# Mutating a minibinder against catechol 2,3-dioxygenase

The binder covers a patch of catechol 2,3-dioxygenase from Alphaproteobacteria where strands, a loop and a helical stretch meet, mixing charged and hydrophobic side chains. All structures and binding outcomes here come from computer prediction, not from measurement.

Target sequence: MNQHSSTSPLFRGIEHIGLSVPDLEAATQFFCDVLGCRLVHSRGPTAAADPTRSKEALKFLRDNLGVHEGTTVTGIAMLRSGHGANIELFEFKSSARREEMPNNADIGGHHLAFYSEDIGRAVEHLSASGARILGEVKTVTTGPEEGMSWVYFVAPWGLHMELVSYPQGKGYEKSDPPVRLWTPTRPAD

Starting binder, 67 residues: SQMDEYYERAREAIATAPSLDDALEAFDEIVSEMVEDLKKGGSDFDLVDFFEFLYFYDALADAVENQ

Every mutation is in the binder, whose second and third helices face the target. Each design is compared with its parent sequence, the best one so far.

## Design 1: K39E, V48I, D58N

Q: Binder Lys39 rests on target Phe60, Val48 on target Arg43, Gly75 and Ile76, and Asp58 hydrogen-bonds to target Thr52 and the Arg53 backbone. Does predicted binding get worse or better with these mutations?

A: Much better, and this becomes the parent sequence. Glu39 adds a hydrogen bond to target Asn64, Ile48 also reaches target Val73 and Thr74, and Asn58 bonds to the backbone of target Pro51 and Arg53. Fuller packing and backbone bonding may outweigh the loss of binder Glu52's salt bridge to target Arg43, but no mutation can take sole credit.

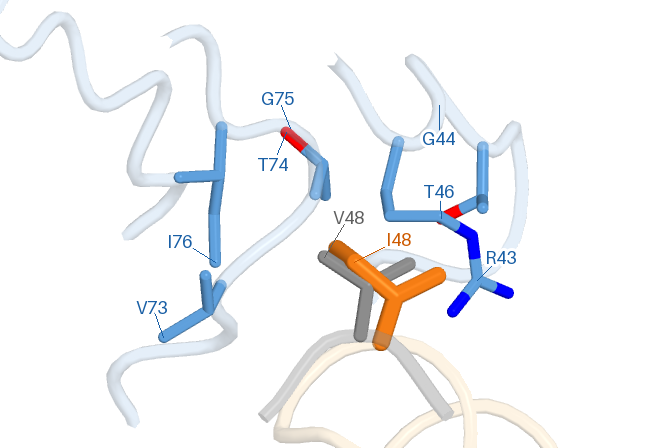
V48I beside target Arg43 and Val73 to Ile76, with the old side chain gray, the new one orange and target residues blue. Each close-up shows one of several predicted models, with close polar atoms joined by dashes; the description keeps to bonds found in a majority of the models.

## Design 2: Y55S, E65D

Q: Binder Tyr55 lies against target Ala48, and Glu65 forms a salt bridge with target Arg53. Is the mutated binder predicted to be less sticky?

A: No, it is predicted to be stickier, so both mutations carry forward. Ser55 only grazes target Ala48, and Asp65 keeps the salt bridge. These contacts do not explain the gain.

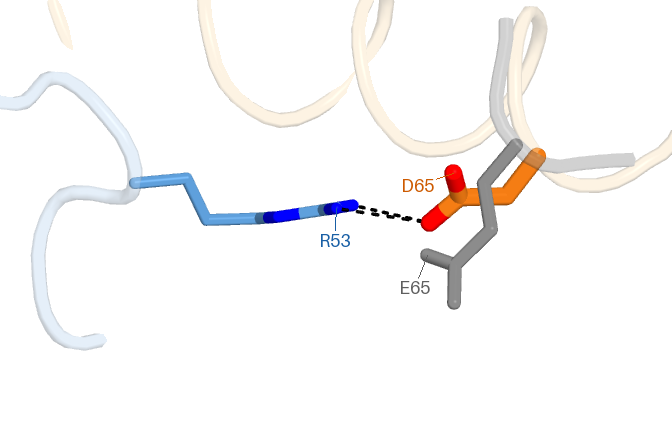
E65D beside target Arg53.

## Design 3: D4K, N58D

Q: Binder Asp4 has no lasting target contact, while Asn58 bonds to the backbone of target Pro51 and Arg53. Is weaker binding expected with these mutations?

A: Yes, much weaker binding is predicted, and the parent sequence stays. Lys4 also makes no lasting contact, and Asp58 loses the bond to target Pro51. Aspartate cannot donate a hydrogen bond as asparagine does, a likely cause, though D4K may contribute.

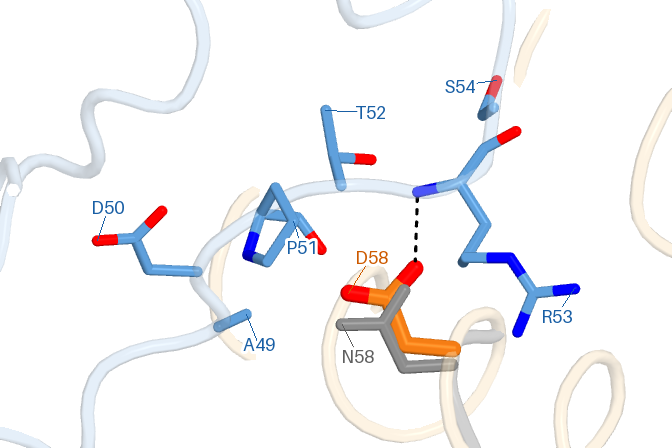
N58D beside the target loop from Ala49 to Ser54.

## Design 4: V31M, D49N, F51Y, D62N

Q: Binder Val31 skims target Ser54, Glu56 and Ala57, and Phe51 sits against target Leu61, Thr72 and Val73. Binder Asp49 and Asp62 pair with target Arg43 and Arg53, respectively. Is this design a stronger or weaker binder in the model?

A: It is modelled as a far weaker one, with no reliable placement on the target, so it is dropped. Neutralizing the salt-bridging acids may hurt, as may the larger side chains.

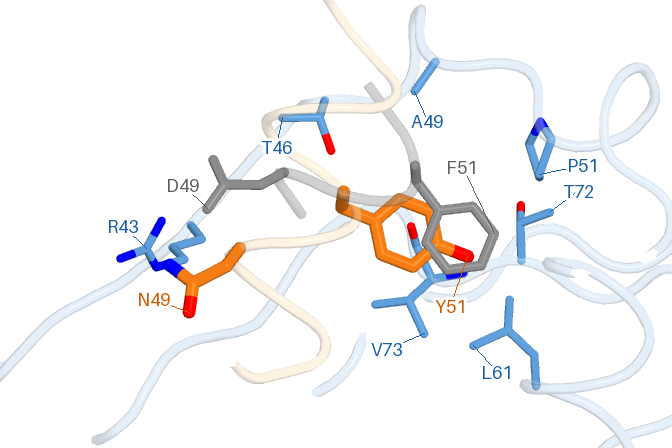
F51Y and D49N near target Arg43, Leu61, Thr72 and Val73.

## Design 5: D46E, E52D, Y57S, N58Q

Q: Binder Asp46 pairs with target Arg43, Glu52 touches target Thr46, Tyr57 lies on target Arg53 and Ser54, and Asn58 bonds to the target loop's backbone. Does predicted binding get worse or better?

A: Much worse, and the parent sequence stands. No dependable complex emerges. Three mutations keep their chemistry but alter their reach, which may misalign polar contacts, while the fourth removes an aromatic ring.

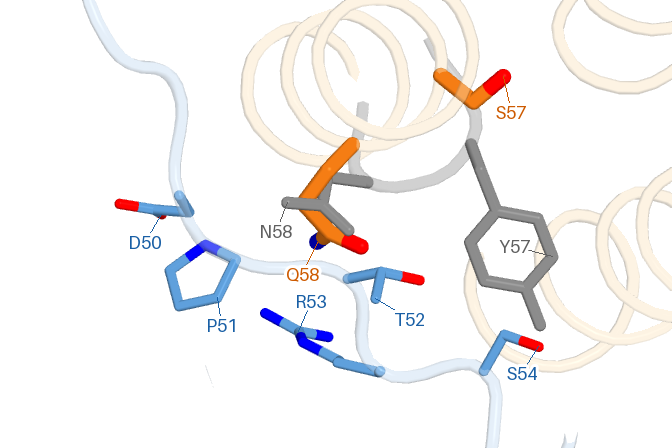
N58Q and Y57S beside target Asp50 to Ser54.

## Design 6: I48M

Q: Binder Ile48 nestles against target Arg43 and Val73 to Ile76. With methionine there, is the binder expected to be less sticky?

A: Yes, it is predicted to be less sticky, so isoleucine stays. Met48 touches the same residues, although binder Asp46 stops packing against target Arg43. A branched side chain of isoleucine's size probably fits better than a long, flexible one.

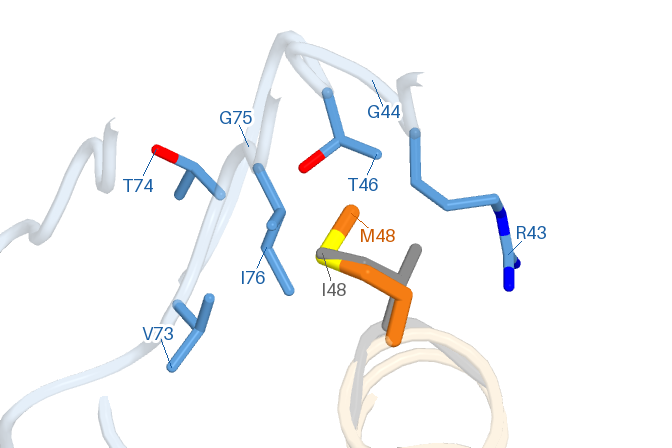
I48M beside target Arg43 and Val73 to Ile76.

## Design 7: F50L

Q: Binder Phe50 presses on target Ala57 and Phe60. Is the leucine variant expected to bind less well?

A: Yes, far weaker binding is predicted, and the mutation is discarded. Leu50 holds no lasting contact, and binder Asn58 loses its backbone bonds. The ring appears to reach the target helix and steady neighboring contacts in a way leucine cannot.

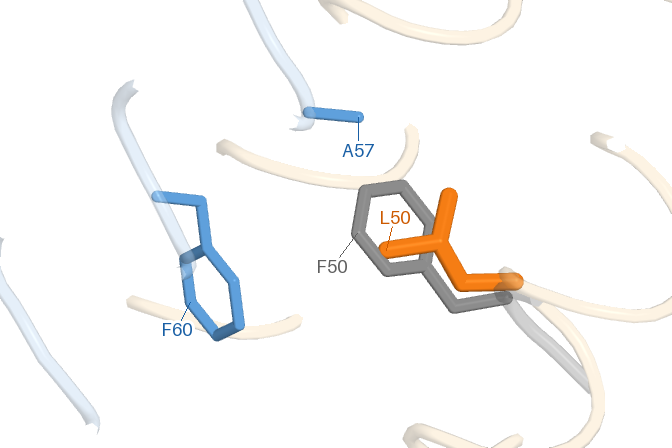
F50L beside target Ala57 and Phe60.

## Design 8: F51V

Q: Binder Phe51 contacts target Leu61, Thr72 and Val73. Does valine make a stronger or weaker predicted binder?

A: A stronger one is predicted, and it becomes the parent sequence. Val51 touches target Ala48 instead. Binder Val31, Ser32 and Leu47 gain contacts with target Ala57, Glu56 and Leu65, respectively, although Glu39 loses its bond to target Asn64. Removing bulk may let the helices settle more comfortably.

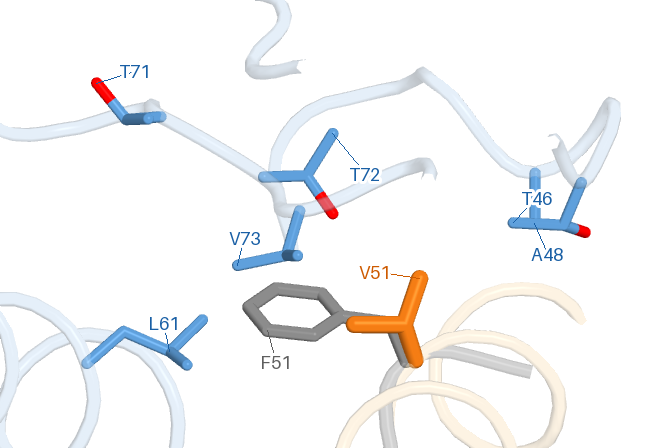
F51V near target Ala48, Leu61, Thr72 and Val73.

## Design 9: V35L, Y57W, N58M

Q: Binder Val35 touches target Phe60, Tyr57 covers target Arg53 and Ser54, and Asn58 bonds to the target loop's backbone. Is binding predicted to get worse or better?

A: Much worse, so nothing carries forward. The model finds no convincing arrangement. Methionine cannot reproduce the amide's hydrogen bonds, and leucine or tryptophan may crowd the interface.

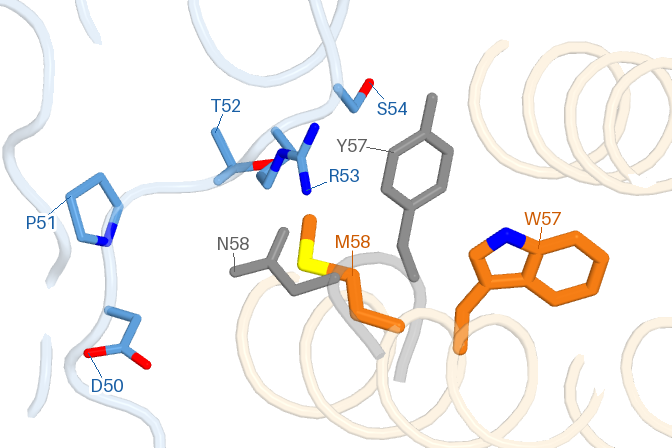
N58M and Y57W laid onto the earlier design's pose, beside target Asp50 to Ser54.

## Design 10: I48F, D49E, A61S

Q: Binder Ile48 lies across target Arg43, Thr46 and Val73 to Ile76, Asp49 pairs with target Arg43, and Ala61 touches target Arg53. Does the binder become less sticky in the model?

A: Yes, much less, and the parent sequence remains. Phe48 loses target Val73, Gly75 and Ile76, Glu49 gives up the salt bridge, and Ser61 keeps its contact. An oversized ring and an overlong acid are both plausible causes.

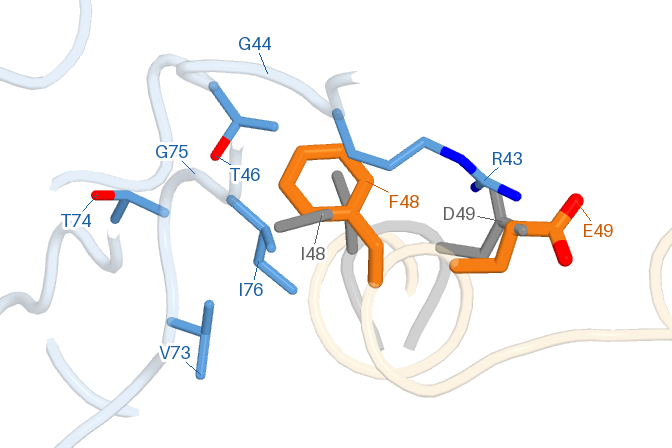
I48F and D49E beside target Arg43, Thr46 and Val73 to Ile76.

## Design 11: D21E, V35I, D37A, S55D

Q: Binder Asp21 and Asp37 make no lasting target contact, Val35 touches target Phe60, and Ser55 brushes target Ala48. Is weaker binding expected?

A: No, better binding is predicted, and all four mutations are kept. Ile35 adds target Glu56, while Asp55 settles against target Ala48 despite the like charge of target Asp50 nearby. Glu21 and Ala37 still lack steady contacts. The added packing may help, as may alanine's preference for helices.

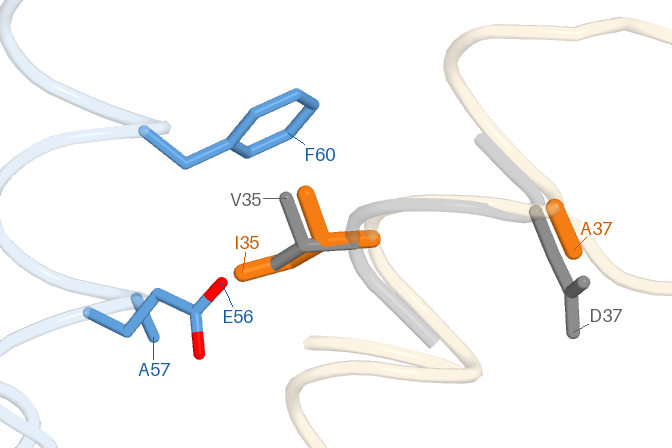
V35I and D37A, with target Glu56, Ala57 and Phe60.

## Design 12: F50P, A61I

Q: Binder Phe50 rests on target Ala57 and Phe60, and Ala61 on target Arg53. Which is predicted, a stronger binder or a weaker one?

A: A far weaker one is predicted, and it is set aside. Its position on the target is uncertain. Proline removes the aromatic ring and may distort the third helix, though Ile61 could share the blame.

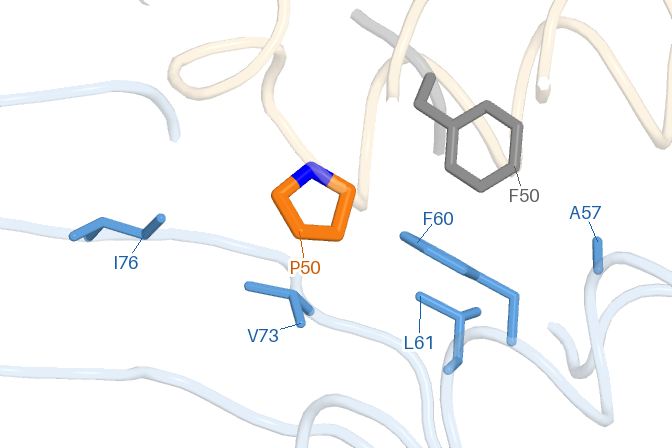
F50P laid onto the earlier design's pose, near target Ala57, Phe60 and Leu61.

## Design 13: I48Q, Y57M

Q: Binder Ile48 contacts target Arg43, Thr46, Val73 and Thr74, and Tyr57 contacts target Arg53 and Ser54. Does modelled binding get worse or better?

A: Much worse, leaving the parent sequence unchanged. No trustworthy complex forms. Polar, unbranched glutamine probably suits isoleucine's site poorly, and losing the tyrosine ring may add to the cost.

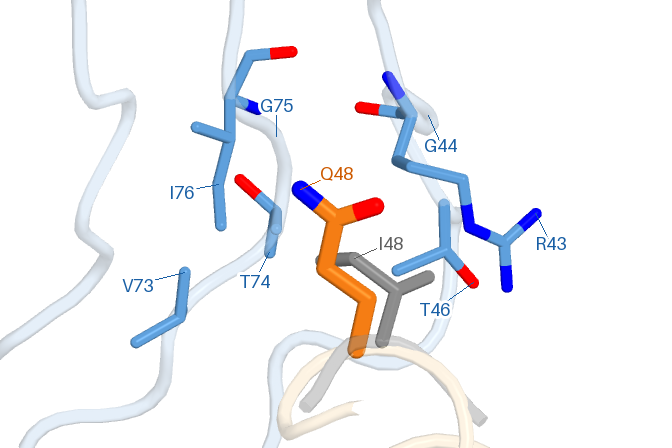
I48Q laid onto the earlier design's pose, beside target Arg43 and Val73 to Ile76.

## Design 14: I35V, D49P, E52L, L54I

Q: Binder Ile35 touches target Glu56 and Phe60, and Asp49 pairs with target Arg43. Binder Glu52 hydrogen-bonds to target Thr46, and Leu54 lies on target Thr52 and Ala57. Is the result predicted to be less sticky?

A: Yes, far less, so it is dropped. Val35 keeps its contacts, but Pro49 loses the salt bridge, Leu52 loses the hydrogen bond, and Ile54 trades target Thr52 for Ala49. The missing polar contacts are a likely cause.

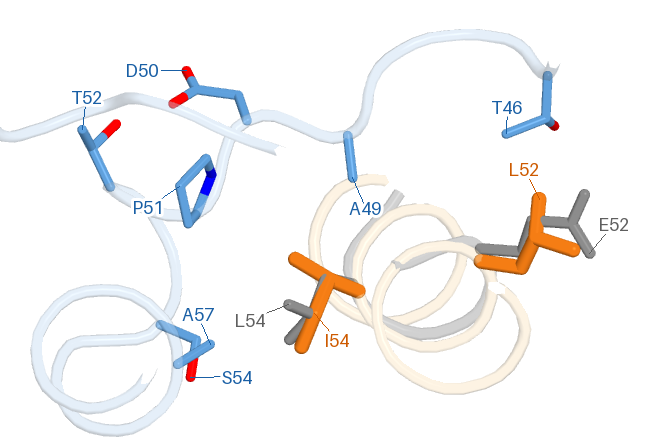
L54I and E52L near target Thr46, Ala49, Thr52 and Ala57.

## Design 15: N58I

Q: Binder Asn58 lies against target Thr52 and Arg53 and bonds to the backbone of Pro51 and Arg53. Is weaker binding expected with isoleucine?

A: Yes, much weaker binding is predicted, and asparagine stays. The model cannot place this binder with confidence. Isoleucine's side chain cannot hydrogen-bond, which suggests that those backbone bonds matter.

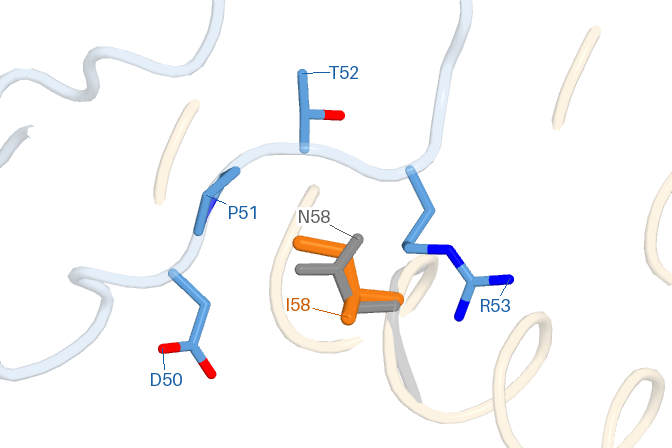
N58I laid onto the earlier design's pose, beside target Asp50 to Arg53.

## What this target wants

Design 11 is the best overall, with a confidently modelled interface and far better predicted binding than the start. It carries D21E, V35I, D37A, K39E, V48I, F51V, Y55D, D58N and E65D.

Final binder: SQMDEYYERAREAIATAPSLEDALEAFDEIVSEMIEALEKGGSDFDLIDFVEFLDFYNALADAVDNQ

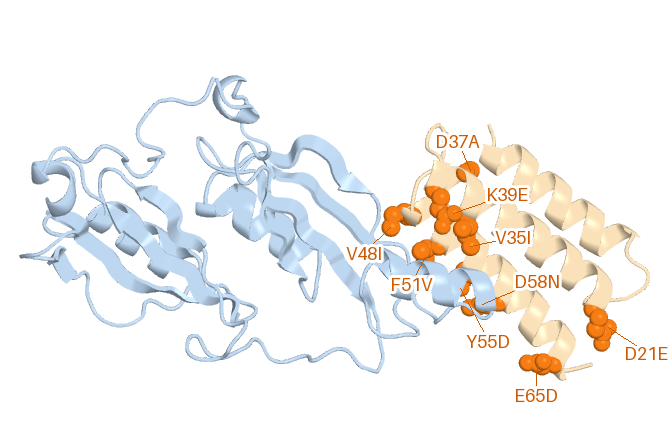
The final complex, with the target pale blue, the binder pale orange and side chains that differ from the start as orange spheres.

The clearest evidence comes from single mutations in the binder's third helix. The predictions favor branched, hydrophobic Ile48 against the target's strands, aromatic Phe50 against target Ala57 and Phe60, compact Val51 over phenylalanine, and the short amide of Asn58 at the target loop's backbone.

Support for the rest is less direct. The best model places binder Ile35 and Leu38 on target Phe60 and binder Tyr57 on target Arg53 and Ser54. Acids flank this core: binder Asp46 and Asp49 pair with target Arg43, and binder Asp62 and Asp65 with target Arg53.

In the binder, the predictions argue against methionine at 48, leucine at 50 and isoleucine at 58. Grouped mutations also caution against prolines in the third helix, replacing Asp49 or Tyr57, and the other side chains tried at 48 and 58.